# Tuning a nanobody against a DUF2695 protein

The surface this nanobody covers is made of two helical stretches and the long loop between them, a mix of aromatic, polar and charged side chains. It belongs to a DUF2695 domain-containing protein from Planctomycetota.

Target sequence: MSDPKADARAKLGLSADQFKSLRAFLDGSSFKIKPVCDHSHTRTEEWAGRMGLDMEALVDVLKSMGGACDCKVLAQVTPDKFGW

Starting nanobody: QVQLVESGGGSVQAGGSLRLSCAASGSISGIDMMGWFRQAPGKEREGVAALTTRSGTTYYANSVKGRFTVSLDNAKNTVYLQMNSLKPEDTALYYCAAKEFLISEDGSFSEKDYWGQGTQVTVSA

Backbone model:
Amino acid sequence: MSDPKADARAKLGLSADQFKSLRAFLDGSSFKIKPVCDHSHTRTEEWAGRMGLDMEALVDVLKSMGGACDCKVLAQVTPDKFGW
Amino acid sequence: QVQLVESGGGSVQAGGSLRLSCAASGSISGIDMMGWFRQAPGKEREGVAALTTRSGTTYYANSVKGRFTVSLDNAKNTVYLQMNSLKPEDTALYYCAAKEFLISEDGSFSEKDYWGQGTQVTVSA
Repeated sequence: MSDPKADARAKLGLSADQFKSLRAFLDGSSFKIKPVCDHSHTRTEEWAGRMGLDMEALVDVLKSMGGACDCKVLAQVTPDKFGW
Repeated sequence: QVQLVESGGGSVQAGGSLRLSCAASGSISGIDMMGWFRQAPGKEREGVAALTTRSGTTYYANSVKGRFTVSLDNAKNTVYLQMNSLKPEDTALYYCAAKEFLISEDGSFSEKDYWGQGTQVTVSA
């Protein structure tokens, strides 16, 4: 039928390198102060804006994959979901 | 090139307060994050508090949450650390740090870090 990882990649709409860039941006944004979570997508939206991407669309997709906030994007929207 | 100059360190008794300042100068328009690290003798440097310069999101280590406040004065390009209810275990050399993210549309990513020289905070019992 369909490849779930290929479906996930198509839904995400980012290249593997763009996805790696998002994750690095989010991880570095805390200065290694990882337990703090503001329960928002503020950093994801900042990254999307700098990439010229539709930030609302990206946030909606990430939410659908368990990324309820920036810290959940790092914890739940992981490379293995996409075969990366 | 970015220069960071800390000030405001000193000695206080437990329960006291101090405010650290970090003035940034040079090519500062590209800085994405500013924050504070500390290092006590014989320990690894640890993150204390940070903020994103454009969106104002703040981050705090659990050990300082509720006692320390990080803030930014954009007009002065100065980040502050207000330290209240100080404890002897807060004794350390406190460093200001800044981070610049270099991001391109193709997904290239790198970071530049800038460090101050540090200011001593000593909290006596």

All structures and binding effects here come from computation, not experiment. Each step modifies the best design so far, called the incumbent. Numbering runs sequentially along each chain, not by an antibody scheme.

## Step 1: CDR1 and CDR3

Changing methionine 33 to leucine and glycine 107 to serine ranks worse. Leu33 still rests on target Phe31 but loses target Ser29. Ser107 settles against target Asp17 and Gln18, while binder Glu105 loses its backbone hydrogen bond to Gln18. Either change could be responsible, and neither is kept.

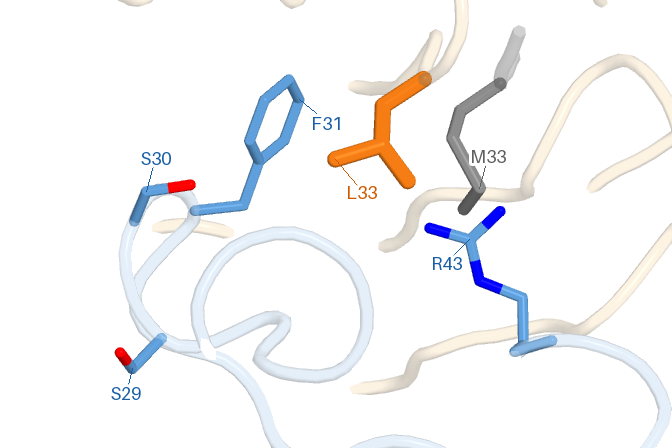
Methionine 33 to leucine near target Ser29, Ser30 and Phe31, with the old side chain gray, the new one orange and the target blue. The close-ups each come from a single predicted structure, whose polar contacts are dashed; the text follows the consensus of the predictions, so the two can differ.

## Step 2: CDR1

Glycine 30 to asparagine leaves the prediction essentially unchanged. Neither residue makes lasting contact with the target, and the starting design remains the incumbent.

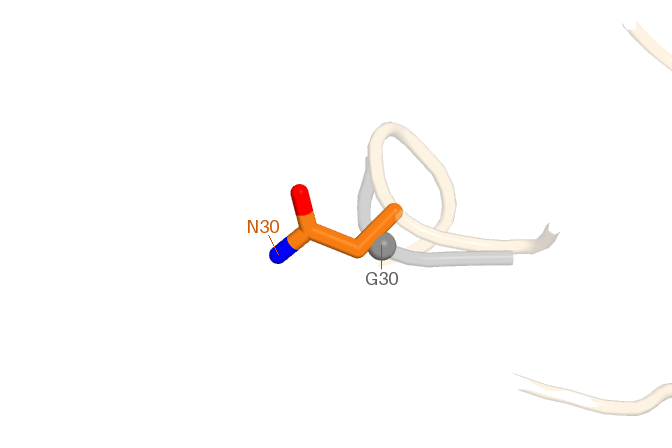
Glycine 30 to asparagine, with no target residue close enough to draw.

## Step 3: CDR3

Leucine 102 to arginine comes out behind in the prediction. Neither side chain steadily touches the target, yet binder Met33, Tyr59 and Phe101 lose contact with target Ser29, Ser30 and Gly28, respectively. The cost may be indirect, through a shift in CDR3.

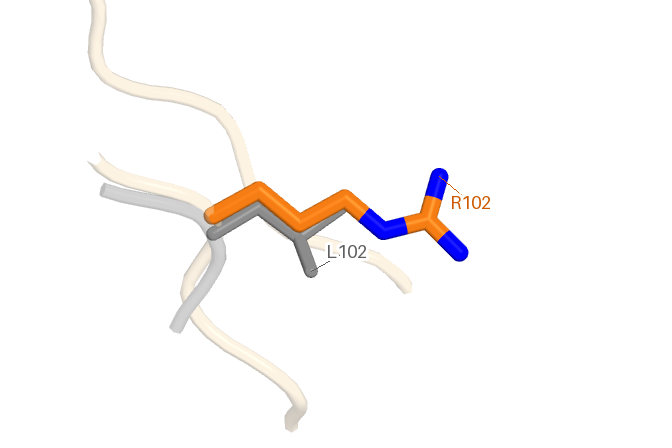
Leucine 102 to arginine, with no target residue within drawing range.

## Step 4: CDR2 and CDR3

With threonine 57 to isoleucine and lysine 99 to arginine, the nanobody is predicted to bind more tightly and becomes the incumbent. Where threonine only grazes the target, Ile57 lies against its Thr42 and Arg43. Arg99 keeps lysine's contact with target Phe31 and adds hydrogen bonds to the target backbone at Phe25 and Asp27, a role that suits its broad guanidinium group.

Arg99 also sits near the like charge of target Arg43, perhaps offset by binder Asp32, whose salt bridge moves there from target Arg50. Either change, or both, could supply the gain.

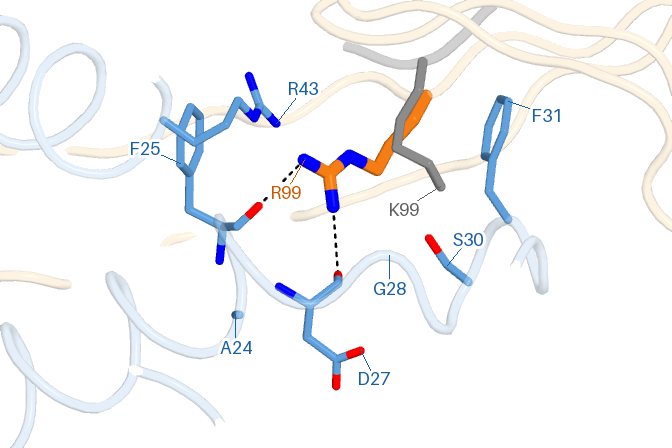
Lysine 99 to arginine, with target Phe25, Asp27, Phe31 and Arg43.

## Step 5: CDR3

Phenylalanine 109 to leucine is predicted to be severely damaging. The ring spans Lys20, Ser21 and Ala24 on a target helix, whereas leucine misses Lys20. Binder Arg99 also loses its hydrogen bonds to the target backbone, suggesting that the ring helps seat the whole loop.

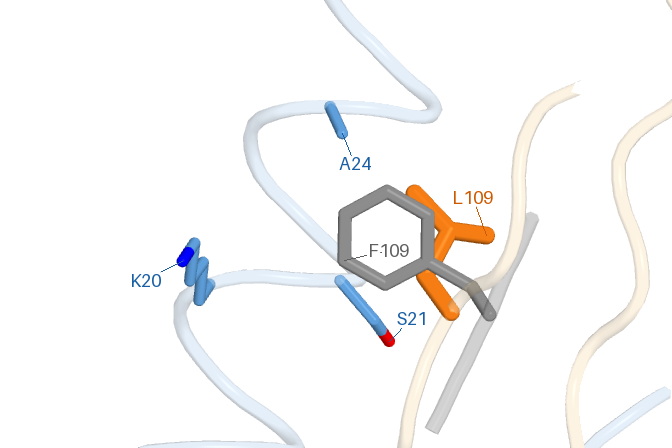
Phenylalanine 109 to leucine, beside target Lys20, Ser21 and Ala24.

## Step 6: CDR2

Changing isoleucine 57 to phenylalanine ranks worse. The ring keeps target Thr42 but trades Arg43 for Asp38. A compact, branched side chain seems to fit better, and Ile57 stays.

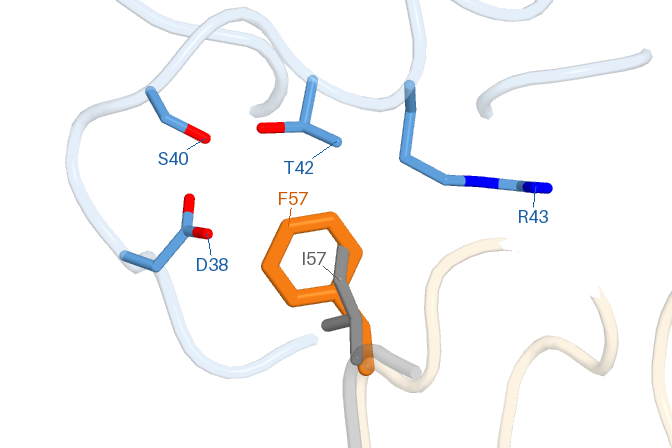
Isoleucine 57 to phenylalanine, among target Asp38, Thr42 and Arg43.

## Step 7: CDR3

Phenylalanine 101 to tryptophan, paired with aspartate 113 to alanine, comes out far behind in the prediction. Trp101 reaches target Ser21 and Trp47 but gives up Ala24 and the backbone hydrogen bond to Arg50. Binder Glu105's bond to target Gln18 goes too. Position 113 has little contact to lose, so the bulkier ring is the likelier cause, though it is not tested alone.

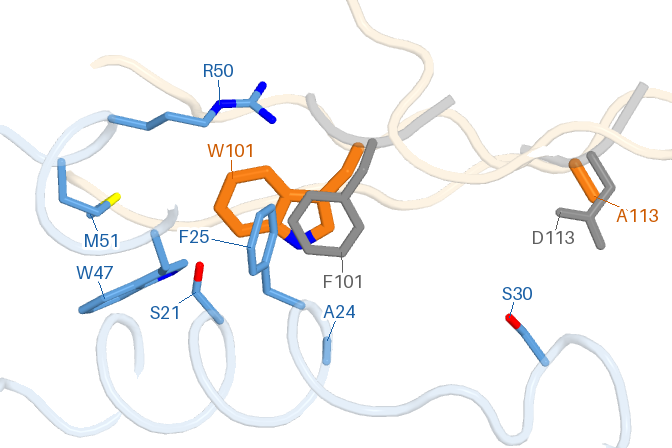
Phenylalanine 101 to tryptophan and aspartate 113 to alanine, with target Phe25, Ser30, Trp47 and Arg50.

## Step 8: CDR3

Glutamate 111 to isoleucine is predicted to be advantageous and is carried forward. A hydrogen bond to target Ser30 gives way to a faint touch on target Ala24, so the contacts do not explain the gain. Shedding a charge that is costly to desolvate is one possibility.

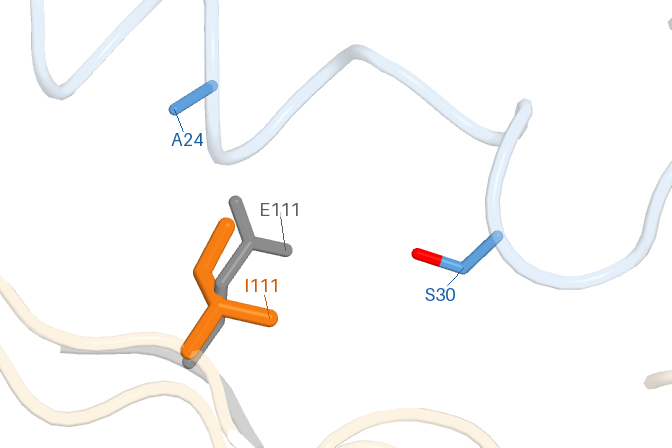
Glutamate 111 to isoleucine, near target Ala24 and Ser30.

## Step 9: CDR1

After glycine 35 to arginine, predicted binding is weaker. Like glycine, arginine only brushes the target, while binder Phe37 and Ala97 lose their contacts with target Lys32 and Phe31, respectively. The long side chain probably crowds its neighbors.

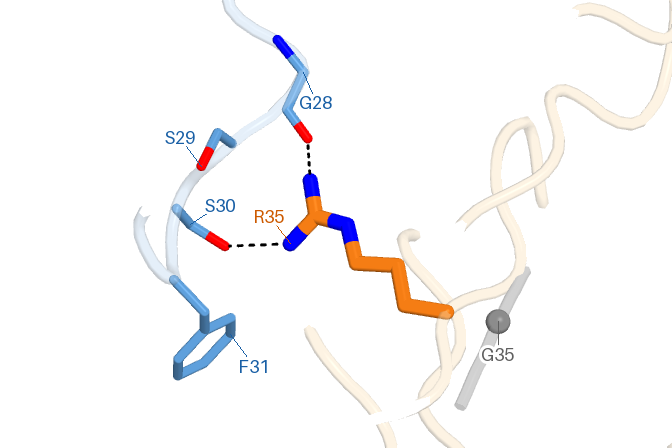
Glycine 35 to arginine, alongside target Gly28 through Phe31.

## Step 10: CDR2 and CDR3

Together, threonine 58 to proline and aspartate 113 to asparagine rank better, and both enter the incumbent. Aspartate hardly meets the target, but Asn113, whose amide can donate hydrogen bonds, bonds to the backbone of target Ser30 and leans on Phe31. Pro58 only skims target Val36 but may stiffen CDR2: binder Thr52 and Ile57 now reach that valine, and Ile57 adds target Asp38.

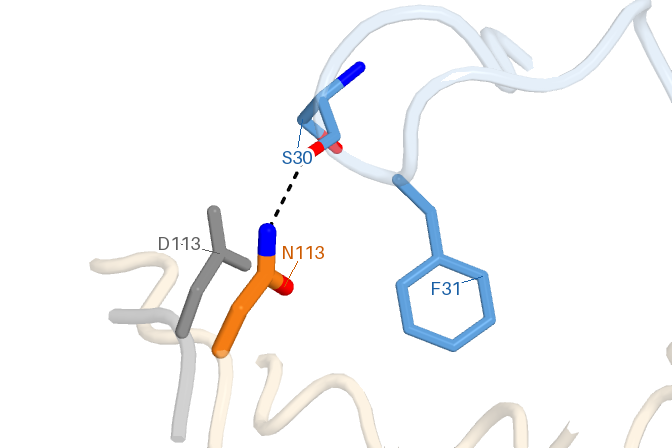
Aspartate 113 to asparagine, with target Ser30 and Phe31.

## Step 11: CDR2 and CDR3

Combining tyrosine 59 to leucine with phenylalanine 101 to leucine ranks far worse. Leu101 still touches target Ala24 and Phe25 but lacks the backbone bond to Arg50. Leu59 keeps target Ile33 and adds Pro35, while CDR2 lets go of target Val36 and Asp38. The blame cannot be divided between them.

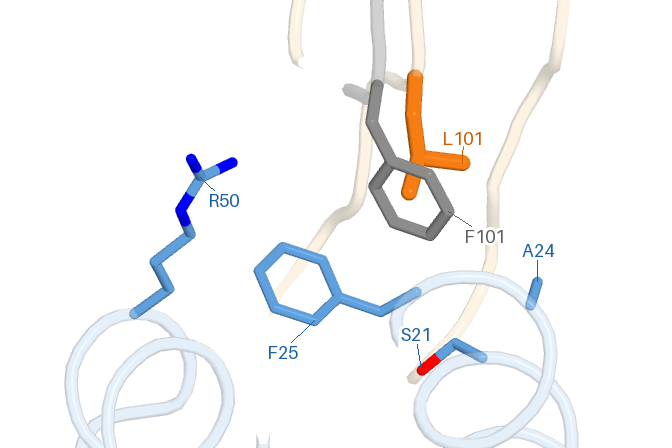
Phenylalanine 101 to leucine, among target Ala24, Phe25 and Arg50.

## Step 12: CDR3

Glutamate 105 to aspartate is predicted to bind more weakly. The charge is the same, but the backbone hydrogen bond to target Gln18 disappears, possibly because aspartate favors a different local loop shape.

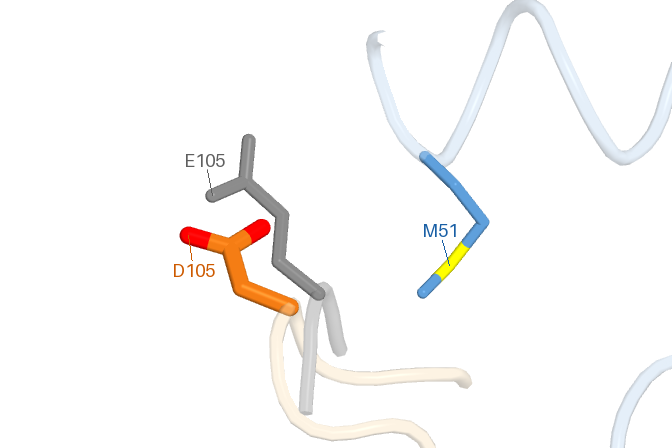
Glutamate 105 to aspartate, near target Met51.

## Step 13: CDR3

Asparagine 113 to threonine falls behind in the prediction. Threonine holds neither the backbone of target Ser30 nor the ring of Phe31, and CDR2 again loses target Val36 and Asp38. This supports a role for Asn113 itself, without settling what Pro58 contributes.

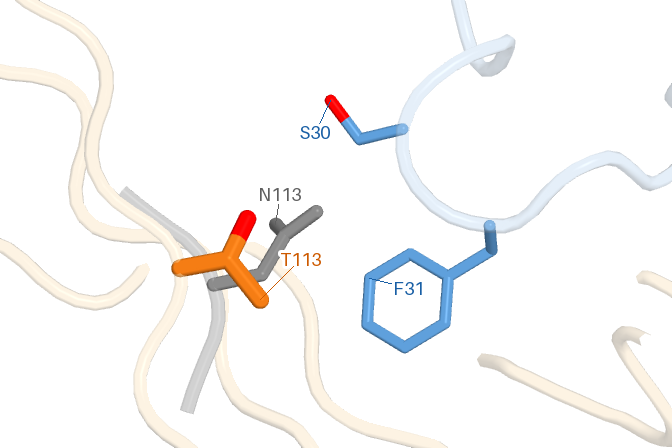
Asparagine 113 to threonine, beside target Ser30 and Phe31.

## Step 14: CDR2 and CDR3

Tyrosine 59 to histidine plus isoleucine 111 to leucine ranks worse. His59 retains target Ile33 and adds Pro35. The incumbent's Ile111 by now rests on target Ser30, which leucine scarcely reaches, and binder Asn113 loses target Phe31. A looser hold there may be the cost, though either change could matter.

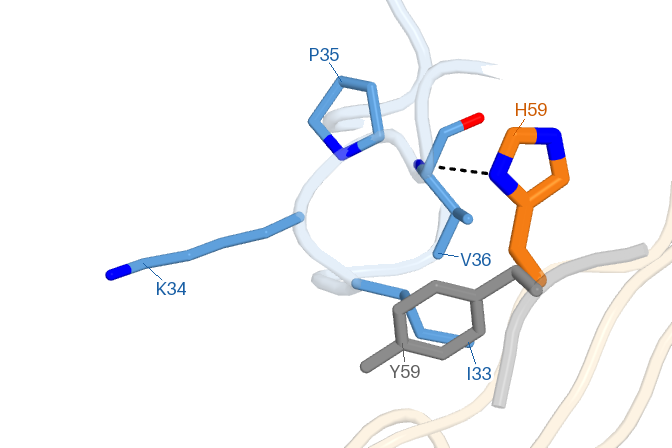
Tyrosine 59 to histidine, alongside target Ile33 through Val36.

## Step 15: CDR1

With methionine 33 to phenylalanine, the design is predicted to bind far more weakly. The ring keeps target Phe31 and adds Gly28, but CDR2 slips off target Val36 and Asp38. Since the leucine variant in step 1 also trails, methionine's flexibility may be what suits this spot.

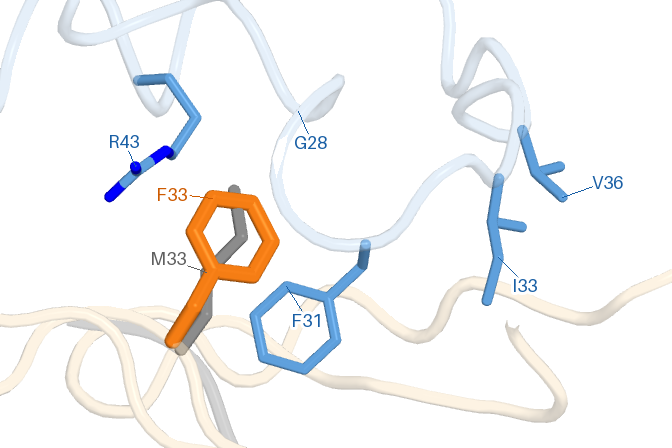
Methionine 33 to phenylalanine, with target Gly28, Phe31 and Val36.

## Step 16: CDR2 and CDR3

Changing isoleucine 57 to histidine and alanine 97 to valine is predicted to be damaging. His57 retains target Asp38 but loses Val36, Thr42 and Arg43, while Val97 meets target Phe31 as alanine does. This echoes step 6, where a ring also replaces Ile57, although valine's bulk may contribute.

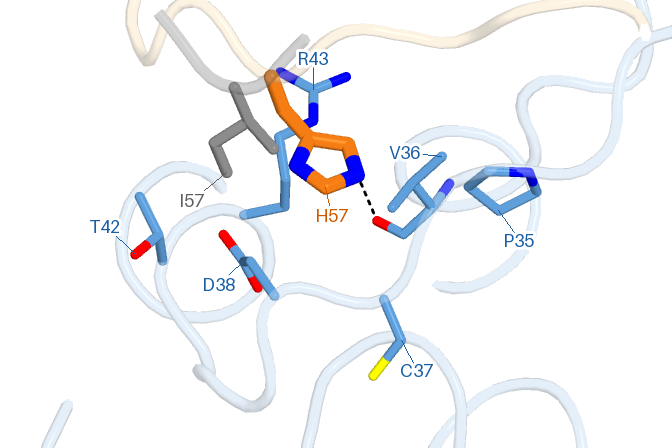
Isoleucine 57 to histidine, among target Val36, Asp38, Thr42 and Arg43.

## Step 17: CDR3

Phenylalanine 101 to histidine with glycine 107 to lysine ranks far worse. His101 keeps target Phe25 and the Arg50 backbone bond but loses Ala24. Lys107 engages target Met51, which glycine only grazes, yet binder Ile103 loses target Ser21 and Trp47, and binder Glu105 its bond to Gln18. A more polar ring, the loss of a flexible glycine, or both may unsettle the loop.

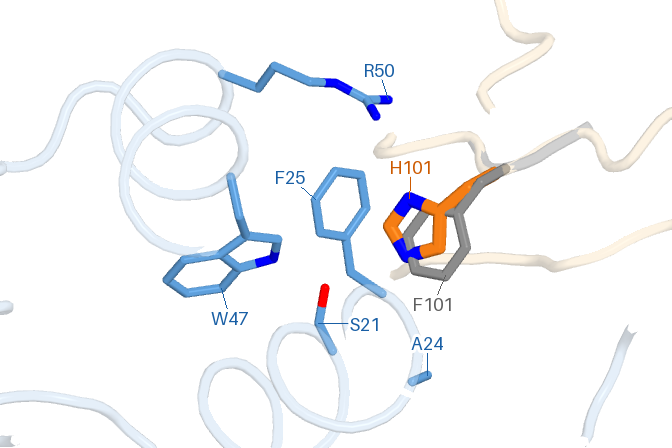
Phenylalanine 101 to histidine, with target Ala24, Phe25, Trp47 and Arg50.

## Step 18: CDR2

Alanine 50 to isoleucine is predicted to be tolerated, with no clear gain. Isoleucine firms up glancing contacts with target Phe31 and Ile33, but binder Phe37 loses target Lys32. The effects may cancel, and Ala50 stays.

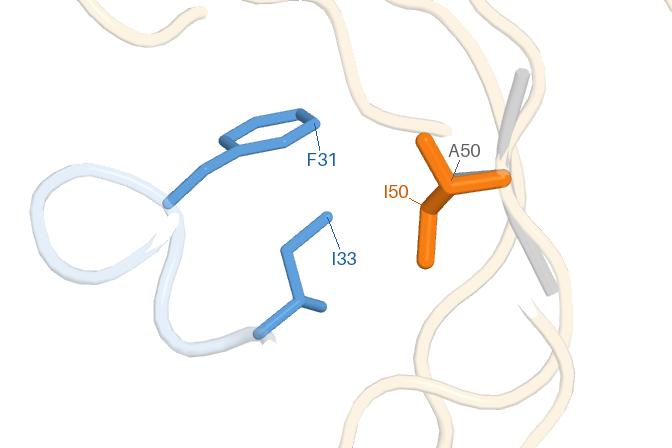
Alanine 50 to isoleucine, beside target Phe31 and Ile33.

## Step 19: CDR3

Glutamate 105 to proline with aspartate 106 to serine ranks about level with the incumbent, which is retained. Pro105 preserves the backbone bond to target Gln18, and position 106 remains peripheral. Read with step 12, this suggests that backbone placement matters more than charge at position 105.

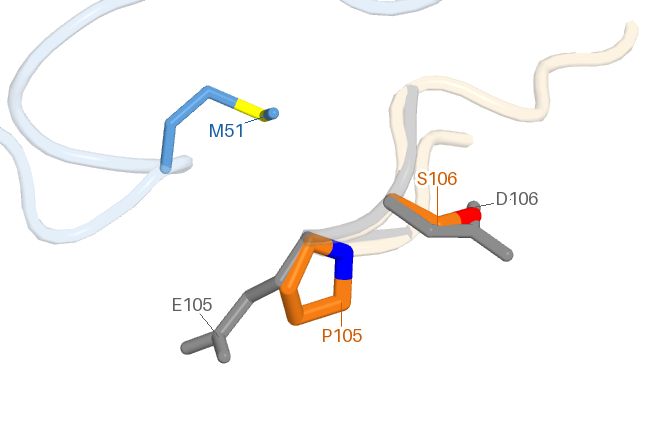
Glutamate 105 to proline and aspartate 106 to serine, near target Met51.

## The final design

The best design ranks far better than the start. It carries threonine 57 to isoleucine, threonine 58 to proline, lysine 99 to arginine, glutamate 111 to isoleucine and aspartate 113 to asparagine.

Final sequence: QVQLVESGGGSVQAGGSLRLSCAASGSISGIDMMGWFRQAPGKEREGVAALTTRSGIPYYANSVKGRFTVSLDNAKNTVYLQMNSLKPEDTALYYCAAREFLISEDGSFSIKNYWGQGTQVTVSA

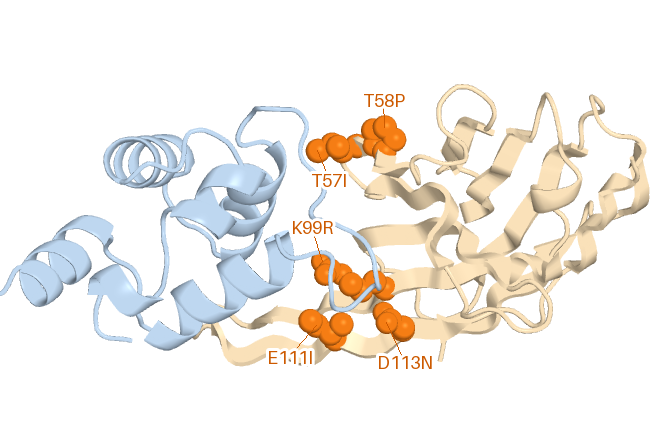
The final complex, with the target pale blue, the binder pale orange and side chains that differ from the start as orange spheres.

## What this target wants

Around target Phe31, the predictions favor close packing combined with hydrogen bonds to the nearby backbone. Binder Met33, Phe37 and Ala97 supply the packing, while Arg99 and Asn113 do both jobs. Nearby, isoleucine is preferred over glutamate at binder position 111.

Along the target's helices, they favor phenylalanine at binder positions 101 and 109, supported by hydrophobic Ile103 and a loop shape that preserves backbone bonds to target Arg50 and Gln18. In CDR2, they favor branched Ile57, accompanied by Pro58, against target Val36, Thr42 and Arg43.

The predictions argue against rings at binder positions 33 and 57, arginine at 35 or 102, aspartate at 105, leucine at 109 and threonine at 113. Every replacement of Phe101 ranks far worse, though always alongside another change. A new contact is not enough by itself: several larger side chains gain one while their neighbors lose hold.